# Changes to an antibody Fv against a Mucilaginibacter HmuY family protein

The target was a HmuY family protein from Mucilaginibacter.

Target sequence: MKSYIKNATGSLCLTLGLLLFANGALKAQDVKVVKDLQAISKVYFSIDKGTVVTGADTASANWDIAIQRTNILVNSGTSGKGITTAQLLKDTSFDKVTAAPADGYIEDSAEAKAVPPGTGKGWYLYDMTNHTINPAPGRVIVVKTASGKYAKVEILSYYKNGDGDPSHYTFRYAFINKAN

Starting Fv, with heavy (HC) and light (LC) chains each numbered sequentially: VH: DVQLQESGPSLVKPSQTLSLTCSVTGDTGNIFFISWIRKFPGNRLEYMGYVFDDGDTKYNPSLKSRISITRDTSKNQYYLDLNSVTTEDTATYYCANQKYGYWGQGTLVTVSA VL: DIVLTQSPATLSVTPGNSVSLSCRASQSVENYLHWYQQKSHESPRLLIKYASTLESGIPSRFSGSGSGTDFTLSINSVETEDFGMYFCQQSESFPETFGGGTKLEIK

Modelled complex:
Amino acid sequence: MKSYIKNATGSLCLTLGLLLFANGALKAQDVKVVKDLQAISKVYFSIDKGTVVTGADTASANWDIAIQRTNILVNSGTSGKGITTAQLLKDTSFDKVTAAPADGYIEDSAEAKAVPPGTGKGWYLYDMTNHTINPAPGRVIVVKTASGKYAKVEILSYYKNGDGDPSHYTFRYAFINKAN
Amino acid sequence: DVQLQESGPSLVKPSQTLSLTCSVTGDTGNIFFISWIRKFPGNRLEYMGYVFDDGDTKYNPSLKSRISITRDTSKNQYYLDLNSVTTEDTATYYCANQKYGYWGQGTLVTVSA
Amino acid sequence: DIVLTQSPATLSVTPGNSVSLSCRASQSVENYLHWYQQKSHESPRLLIKYASTLESGIPSRFSGSGSGTDFTLSINSVETEDFGMYFCQQSESFPETFGGGTKLEIK
């Protein structure tokens, strides 16, 4: 270890393949968290920009997902004028999704949403015993954004601070490379 | 405060479709589903089903082929359609949200020739 | 469907006395049993949730107990405003079901 960096800064040599290390760690370091995003009214979010979109931009291609209560839409087809598509992965985890699938992305249509509505069908489970909405285990949304990048998204909570008012989304996302 | 109010016809003929509207007003931000429940003469209550704001539904199997629950989220309105009614469908119909104990005032629908 | 059997069907009581209303489930509903009051020409009012948790704004003379299949609603020192119908309701299994009710009336 030390010997090649040699006591020294051969670390400039961190360039090549090596940069991978920092880069490999960057995947974990590149995870973004959006906390308590209020979605009582429809809220538009750009994954590319990492921010909420408002005003005239909500009628444009400049957002990727829209959220209202339990509903998650993508900016395409019947839900918007953009080109954002997505697919829902099941029986996996955020960490296990290291590359975006090559195929399977759909736009929102009257027949099918990229994130299906309904308990057990999409991102959530409804527990009728206590009337709560919980993220369904093993669900990861992979979004092909307006800029053509790929991001994995996982919903972590539907409640403000985890146990407060509903329709306050906490989610995480990270950009990933397309699979070959 | 949230208020639920049912509206629709009080008299429906056999074989027709019973159609009701639930209007939800007030601080509606916490409402993500509405249920329909009916009370027969003699005080028997029956849970009919629910609809989520995303359109997902679940129906009592006893009504599955005849019931449709829908919504218009822009109007905060929720709709019940019960097809092919008979005199046995005479009841007081309520919309409700059991998470918060909200109930409408109820509307009596009589099915009679 | 889970059948909830309430007893008695009618209970006559003099104001100031205490009463207990019974609800028996055909199978375990754990603690997912709730109590409603319905007065004439009114909508149901939630009193007790999850067998024993008093709903906000409900007088402390109401209490609930039980788990599994056997549940009791108790009213300590009945007041004139308490007369009406009482229903139990389970939310353990879809469809939700209701008991047949107990009418609480003045003696």
């Amino acid at each position: 270890m030390k010997s090649y960096i040699k006591n020294a800064t051969g670390s400039l040599c961190l360039t090549l393949g090596l940069l991978l290390f920092a880069n490999g760690a960057l995947k974990a370091q590149d995870v973004k968290v959006v906390k308590d995003l209020q979605a009582i009214s429809k809220v538009y979010f750009s994954i590319d920009k990492g921010t909420v979109v408002t005003g005239a931009d909500t009628a444009s291609a400049n957002w990727d997902i829209a959220i209202q209560r339990t509903n998650i839409l993508v900016n395409s087809g019947t839900s918007g004028k953009g080109i954002t598509t997505a697919q829902l992965l099941k029986d996996t985890s955020f960490d296990k999704v290291t590359a975006a699938p090559a195929d399977g992305y759909i736009e929102d249509s009257a027949e099918a949403k990229a994130v299906p509505p309904g308990t057990g069908k999409g991102w959530y489970l409804y527990d009728m015993t206590n009337h709560t909405i919980n993220p369904a285990p093993g669900r990861v949304i992979v979004v092909k954004t307006a800029s053509g990048k790929y991001a994995k998204v996982e919903i972590l909570s539907y409640y403000k601070n985890g146990d407060g008012d509903p329709s306050h989304y906490t989610f995480r996302y990270a950009f990933i490379n397309k699979a070959n | 405060d949230v208020q639920l109010q049912e509206s629709g016809p009080s008299l429906v003929k056999p074989s027709q479709t019973l159609s009701l509207t639930c209007s939800v007003t007030g601080d509606t931000g916490n409402i993500f589903f509405i249920s329909w429940i009916r009370k027969f003469p003699g005080n028997r209550l029956e849970y009919m089903g629910y609809v989520f704001d995303d359109g997902d539904t679940k129906y009592n199997p006893s009504l599955k082929s005849r019931i449709s629950i829908t919504r218009d989220t822009s109007k905060n309105q929720y709709y019940l359609d019960l097809n092919s009614v008979t005199t046995e469908d005479t009841a007081t119909y309520y919309c409700a949200n059991q998470k918060y104990g909200y109930w409408g005032q109820g509307t009596l629908v009589t099915v009679s020739a | 469907d889970i059948v909830l059997t309430q007893s008695p069907a009618t209970l006559s009581v003099t104001p100031g006395n205490s009463v207990s209303l019974s609800c028996r489930a055909s199978q375990s509903v754990e603690n997912y049993l709730h109590w409603y009051q319905q007065k004439s020409h009114e909508s149901p009012r939630l009193l007790i949730k999850y067998a024993s948790t008093l709903e906000s704004g409900i007088p402390s003379r109401f209490s609930g107990s039980g788990s599994g299949t056997d549940f009791t609603l108790s009213i300590n020192s009945v007041e004139t405003e308490d007369f009406g119908m009482y229903f139990c309701q389970q939310s353990e299994s879809f469809p939700e079901t209701f008991g047949g009710g107990t009418k609480l009336e003045i003696k």

All structures and effects on binding described here were computational predictions, not measurements.

## CDR-H3 and the light chain

Step 1 was HC p.Gln98Glu, at a CDR-H3 glutamine that only grazed target His131. The predicted effect was strongly negative, and the starting design remained the incumbent, the best design so far. The variant could not be placed reliably on the target. Since glutamate and glutamine are nearly the same size, the added charge was the likely problem.

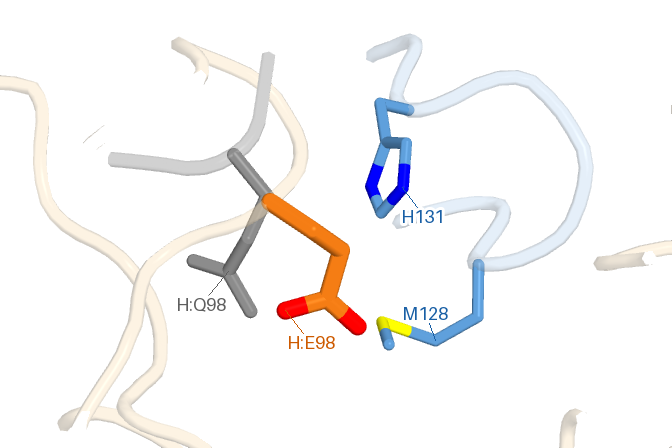
HC p.Gln98Glu is shown near target Met128 and His131, with the old side chain gray, the new one orange and target residues blue. Only one of the repeated predictions is pictured each time, with dashes for its possible hydrogen bonds; some don't hold up in repeat predictions, and the text doesn't count them.

In step 2, LC p.Tyr32His replaced a CDR-L1 tyrosine that rested against target Thr129. Predicted affinity rose, and the variant became the incumbent. Histidine kept the same contact. A smaller polar ring may have suited the threonine better, but the contacts did not explain the gain.

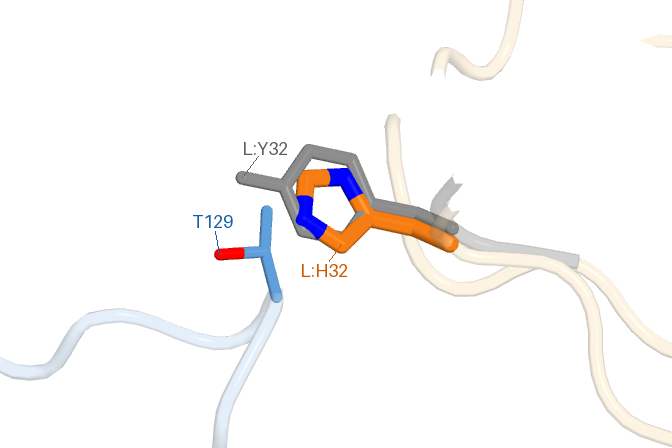
LC p.Tyr32His is shown with target Thr129.

Step 3 combined HC p.Ile31Glu + LC p.His32Gln + LC p.Phe94Trp. HC Ile31 had hydrogen-bonded through its backbone to target Arg69, while LC His32 and Phe94 lay against target Thr129 and Met128, respectively. The set was predicted to be severely damaging and was dropped. No dependable binding arrangement emerged, and the loss could not be assigned to any one change.

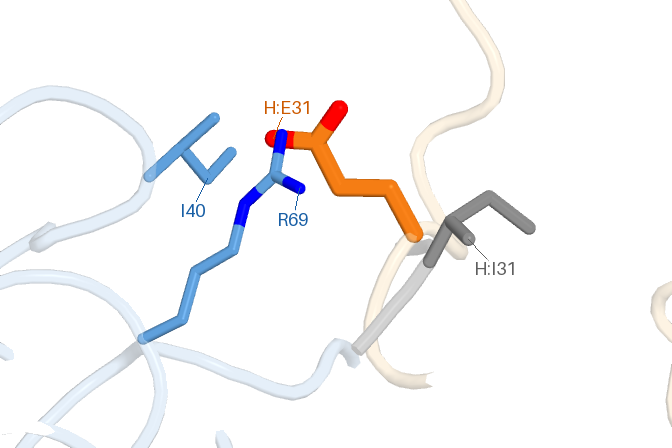
HC p.Ile31Glu is shown near target Ile40 and Arg69, with the variant laid onto the earlier design's pose.

## CDR-H1 and CDR-H2

Step 4, HC p.Phe52Trp, enlarged a CDR-H2 ring nestled among target Thr70, Tyr124, Tyr126 and Ile133. Predicted affinity fell sharply, and phenylalanine stayed. The modelled complex became uncertain, suggesting that the larger indole fitted this patch poorly.

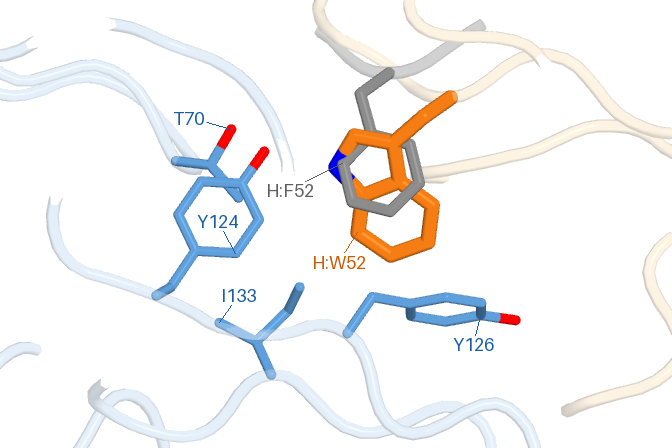
HC p.Phe52Trp is shown with target Thr70, Tyr124, Tyr126 and Ile133.

Step 5 introduced HC p.Asn30Lys in CDR-H1, where asparagine leaned on target Pro166. The change was predicted to be beneficial and was carried forward. Lysine only brushed the proline, and HC Thr28 lost its backbone hydrogen bond to target Arg69, so the contacts gave no reason for the gain. Attraction to nearby target Asp165 was conceivable, though no salt bridge appeared.

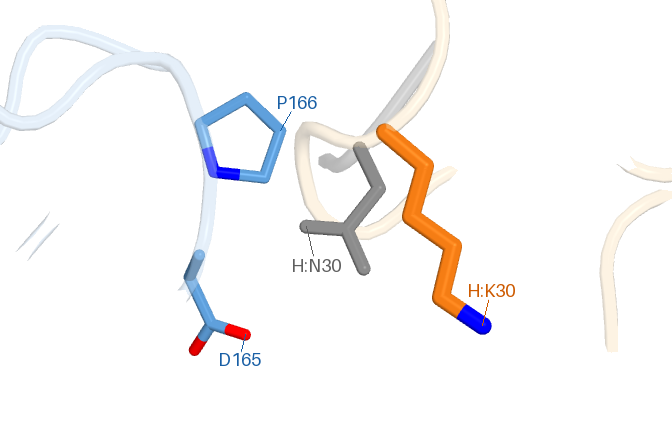
HC p.Asn30Lys is shown with target Asp165 and Pro166.

Step 6 was HC p.Asp56Ser in CDR-H2. The aspartate had touched target Gly118, hydrogen-bonded to the backbone of Thr119 and formed a salt bridge with Lys121. The predicted effect was positive, making this the new incumbent. Serine instead lay against target Pro117 and hydrogen-bonded to Tyr124, while HC Asp54 lost its packing against that tyrosine. A small hydroxyl side chain apparently suited the site well enough to outweigh the lost salt bridge.

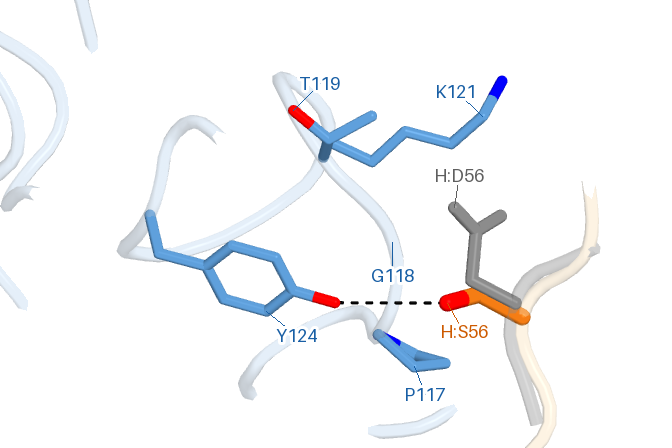
HC p.Asp56Ser is shown with target Pro117, Gly118, Thr119, Lys121 and Tyr124.

In step 7, HC p.Phe32Met removed a CDR-H1 ring that contacted target Thr70, Tyr126 and Ile133. This was predicted to be deleterious and was not kept. Methionine retained target Ile133 and reached Arg69, Tyr158 and Pro166, but left Thr70 and Tyr126. Contacts formed elsewhere with target residues 128–130, while HC Asp53 and Asp54 lost their hydrogen bonds to target Thr70. The rigid ring may have helped seat the neighboring CDR-H2 loop.

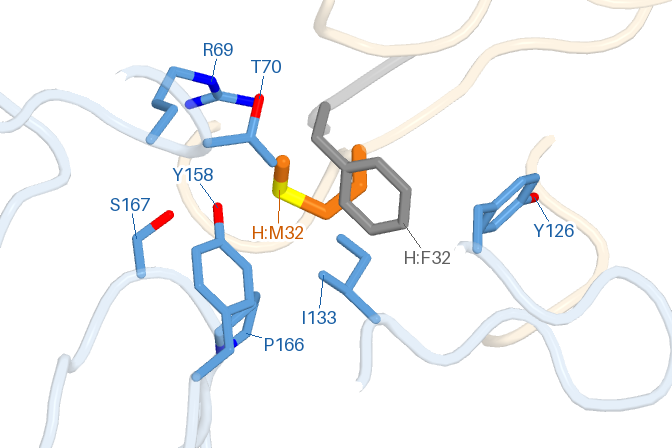
HC p.Phe32Met is shown with target Arg69, Thr70, Tyr126, Ile133, Tyr158, Pro166 and Ser167.

Step 8, HC p.Ser56Val, replaced the serine that touched target Pro117 and hydrogen-bonded to Tyr124. Predicted affinity fell steeply, so serine was retained. Valine contacted target Pro117 and Gly118 but had no hydroxyl to offer Tyr124, a plausible cause of the loss. A hydrogen bond gained between HC Lys99 and the backbone of target Asn130 did not compensate.

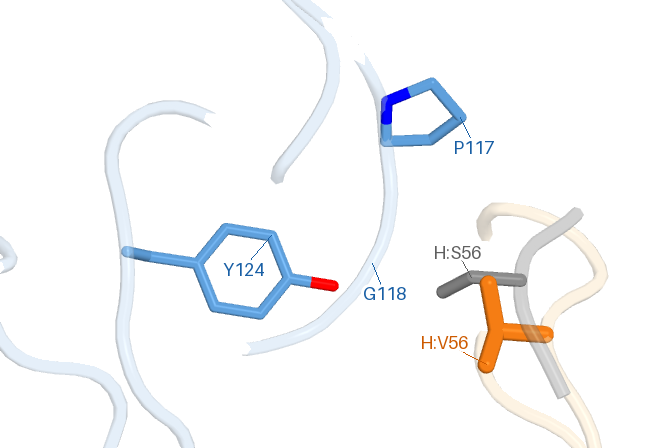
HC p.Ser56Val is shown with target Pro117, Gly118 and Tyr124.

Step 9 exchanged the same serine for a long, flexible side chain through HC p.Ser56Met. The predicted effect was strongly negative, and the incumbent stood. Methionine lay along target Gly118 and Thr119, away from both of serine's partners, and the HC Lys99 bond appeared again. Flexibility seemed no substitute for a compact polar fit.

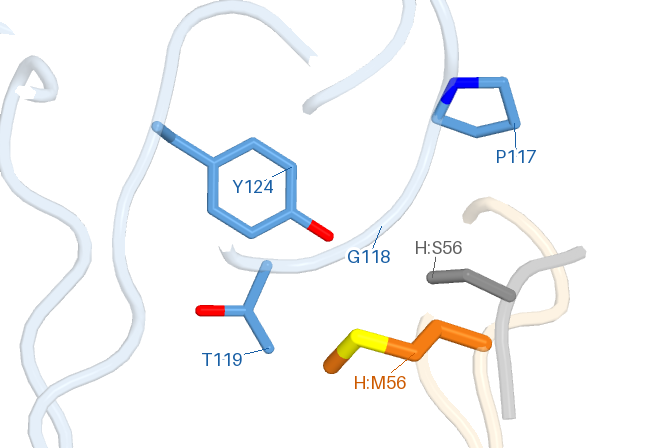
HC p.Ser56Met is shown with target Pro117, Gly118, Thr119 and Tyr124.

Step 10, HC p.Phe52Tyr, added a hydroxyl to the ring lying among target Thr70, Tyr124, Tyr126 and Ile133. It was predicted to be damaging and was set aside. The binder shifted, leaving the tyrosine against target Tyr126 and Met128. Despite some new contacts elsewhere, HC Tyr50 lost target Tyr126, and HC Asp53 lost target Arg69 and Thr70. The original site probably had little room beyond the tip of the phenyl ring.

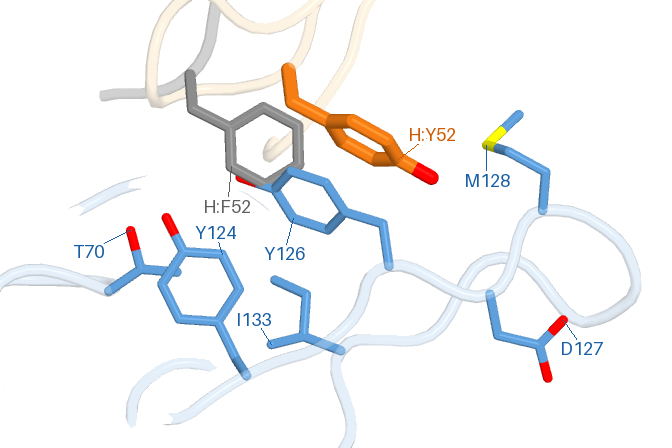
HC p.Phe52Tyr is shown with target Thr70, Tyr124, Tyr126, Asp127, Met128 and Ile133.

With HC p.Ser56Leu, step 11 returned to the serine beside target Pro117 and Tyr124. The change was predicted to be highly deleterious and was discarded. Leucine touched only target Thr119. The LC gained hydrogen bonds to target Thr129 and His131, but HC Phe32, Asp53 and Asp54 lost contacts with target Tyr126, Thr70 and Asn71, respectively. Its bulk appeared to unsettle the HC side of the interface.

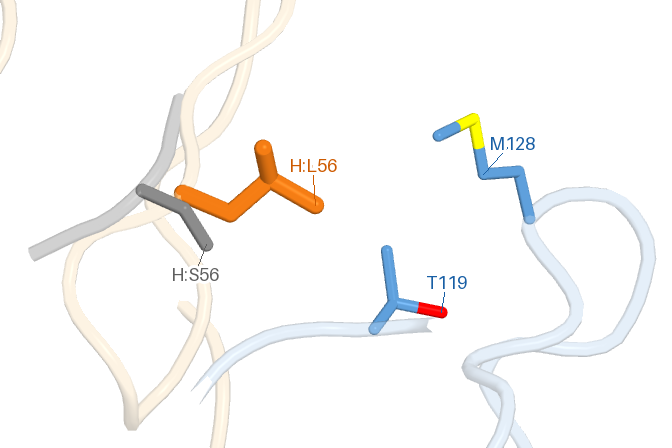
HC p.Ser56Leu is shown with target Thr119 and Met128, with the old binder laid onto the new pose.

Step 12, HC p.Ser56Thr, added a methyl group while keeping the hydroxyl with which serine bonded to target Tyr124. Predicted affinity fell, though less than with the nonpolar replacements, and serine stayed. Threonine contacted target Pro117 and Gly118 without making that bond. HC Asp54 lost target Asn71, while LC Ser91 gained a bond to the backbone of target Thr129. Branching may have kept the hydroxyl from taking up serine's position.

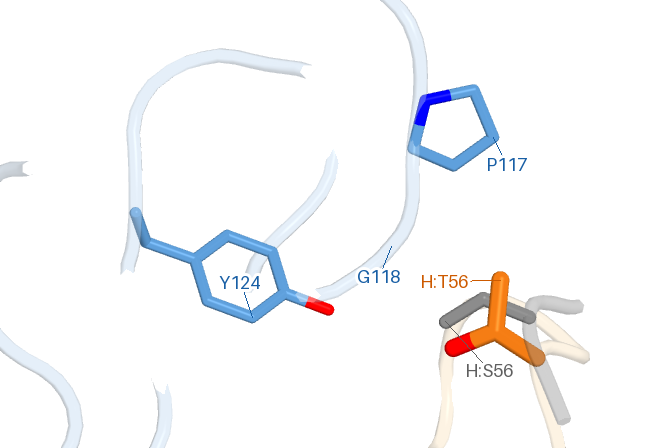
HC p.Ser56Thr is shown with target Pro117, Gly118 and Tyr124.

## CDR-L3 and the heavy-chain loops

Step 13 combined HC p.Gly29Ile + HC p.Tyr50Arg + LC p.Ser91Leu. HC Gly29 had skimmed target Ile40, Arg69, Pro166 and Ser167, and HC Tyr50 had rested on target Tyr126. LC Ser91 lightly touched target Met128 and Thr129. The predicted effect was strongly negative, and none of the changes was kept. The isoleucine, arginine and leucine met target Ile40, Tyr126 and His131, respectively, but HC Phe52 lost target Tyr124 and HC Ser56 lost target Pro117. The added bulk may have displaced CDR-H2, although no single change could be blamed.

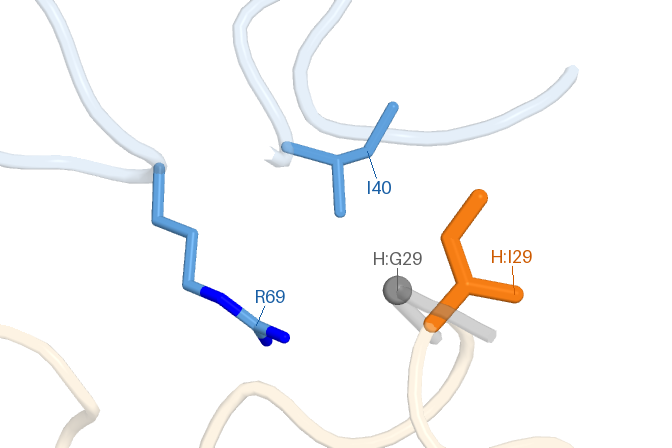
HC p.Gly29Ile is shown with target Ile40 and Arg69.

In step 14, LC p.Ser93Pro altered a CDR-L3 residue in marginal contact with target Met128. Predicted affinity fell a long way, leaving the incumbent in place. Proline made no lasting target contact. HC Phe32 traded target Tyr126 for Pro166, LC Glu92 met target Thr129, and HC Asp53 and Asp54 lost their bonds to target Thr70. Proline's constrained backbone may have reshaped the loop and so changed how the whole Fv sat.

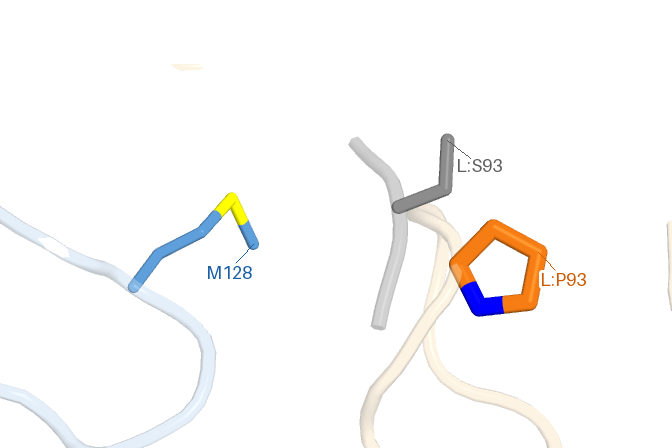
LC p.Ser93Pro is shown with target Met128.

Step 15 joined HC p.Thr28Tyr + HC p.Phe33Gln + LC p.Ser91Asn. HC Thr28 had grazed target Ile40, HC Phe33 had pressed against target His131, and LC Ser91 had brushed target Met128 and Thr129. The combination was predicted to be advantageous and became the incumbent. HC Tyr28 only skimmed target Arg69, but HC Gln33 hydrogen-bonded to target Tyr126. LC Asn91 bonded to target His131 and the backbone of Met128 and Thr129. HC Ile31 lost its backbone bond to target Arg69, and HC Ser56 lost target Pro117. Amides can both donate and accept hydrogen bonds, so the new polar network was a plausible source of the gain, though no change was tested alone.

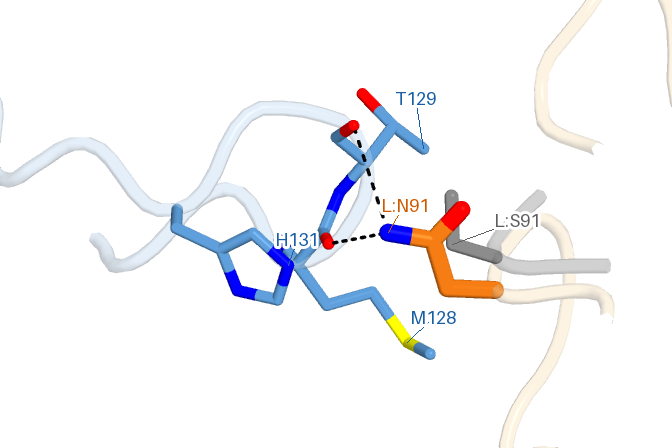
LC p.Ser91Asn is shown with target Met128, Thr129 and His131.

Step 16 was HC p.Phe32Arg + HC p.Gln98Asn + LC p.Tyr50Phe. HC Phe32 now contacted target Thr70, Tyr126, Ile133 and Tyr158, and HC Gln98 grazed target His131. LC Tyr50, in CDR-L2, hydrogen-bonded to the backbone of target Thr129. The set was predicted to be severely damaging and was rejected. The variant had no trustworthy placement on the target. A charge in a largely nonpolar site, a shortened amide or a missing hydroxyl could each have contributed.

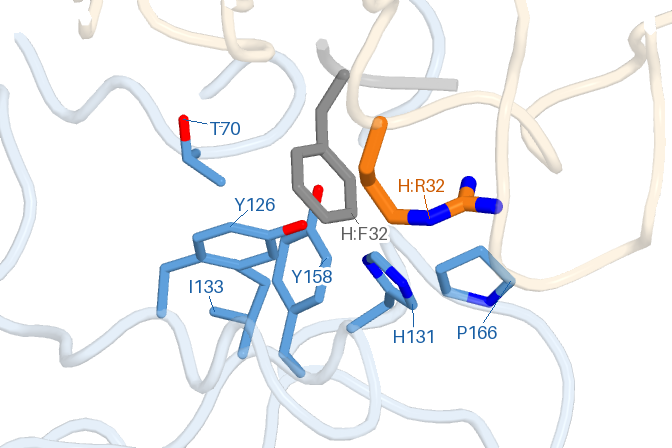
HC p.Phe32Arg is shown with target Thr70, Tyr126, His131, Ile133, Tyr158 and Pro166.

Step 17 repeated HC p.Phe52Trp in the current incumbent, where phenylalanine lay against target Tyr124, Tyr126 and Ile133. Predicted affinity fell sharply, and phenylalanine was kept. Tryptophan held target Tyr126 and Ile133 but lost Tyr124, while HC Phe32 lost target Thr70 and HC Asp54 lost target Asn71. Regained contacts from HC Ile31 to target Arg69 and LC Glu96 to target Met128 did not offset this. As with tyrosine, a larger ring seemed to disturb its neighbors.

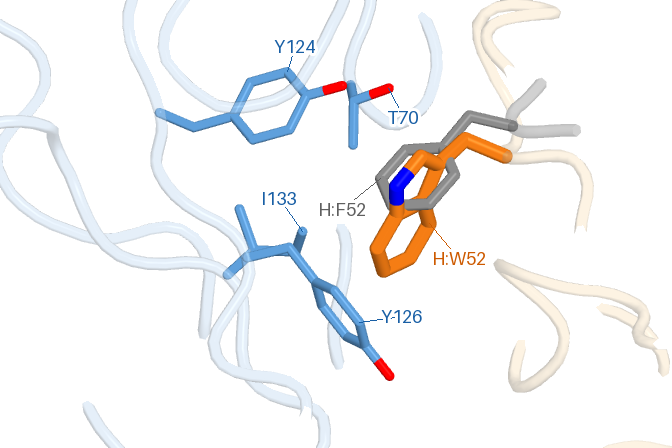
HC p.Phe52Trp is shown with target Thr70, Tyr124, Tyr126 and Ile133.

## The resulting interface

The best design came from step 15 and carried HC p.Thr28Tyr + HC p.Asn30Lys + HC p.Phe33Gln + HC p.Asp56Ser + LC p.Tyr32His + LC p.Ser91Asn. Its predicted affinity was far above that of the starting design, and its interface was modelled with confidence.

Final sequence: VH: DVQLQESGPSLVKPSQTLSLTCSVTGDYGKIFQISWIRKFPGNRLEYMGYVFDDGSTKYNPSLKSRISITRDTSKNQYYLDLNSVTTEDTATYYCANQKYGYWGQGTLVTVSA VL: DIVLTQSPATLSVTPGNSVSLSCRASQSVENHLHWYQQKSHESPRLLIKYASTLESGIPSRFSGSGSGTDFTLSINSVETEDFGMYFCQQNESFPETFGGGTKLEIK

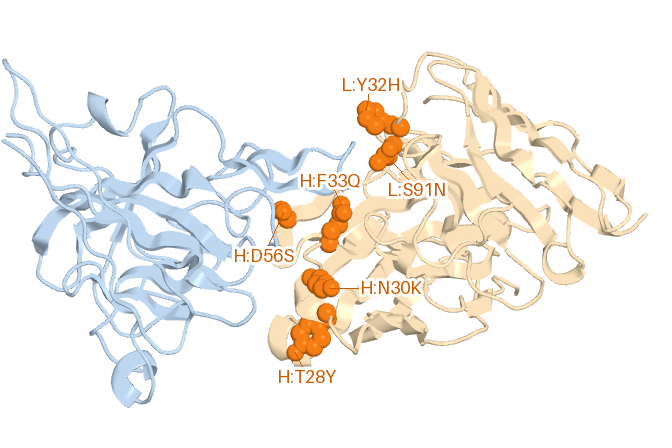
The whole final complex is shown with the target pale blue, the binder pale orange and side chains that differ from the start as orange spheres.

## What the target asks of a binder

The predictions favored aromatic side chains against the patch formed by target Tyr124, Tyr126 and Ile133. Phenylalanine was the best residue tried at both HC 32 and HC 52, with HC Tyr50 alongside on target Tyr126. Beside them, HC Asp53 lay against target Arg69, and HC Asp54 hydrogen-bonded to target Thr70, Tyr124 and the Gly118 backbone. HC 56 did best with small, unbranched serine, although its direct contacts were no longer prominent in the final model.

Along target residues 128–131, the predictions favored hydrogen-bond partners, especially for the backbone: LC Asn91, LC Tyr50 and HC Lys99. LC His32 and Phe94 supplied rings against target Thr129 and Met128. The amides at LC 91 and HC 33, the latter bonding to target Tyr126, were supported only as part of a combination with HC Tyr28. Lysine was preferred to asparagine at HC 30, for no clear structural reason.

The predictions argued against larger rings at HC 52, methionine at HC 32, branched or bulky residues at HC 56, glutamate at HC 98 and proline at LC 93. New contacts elsewhere repeatedly failed to make up for disturbing the aromatic patch and the CDR-H2 aspartates beside it.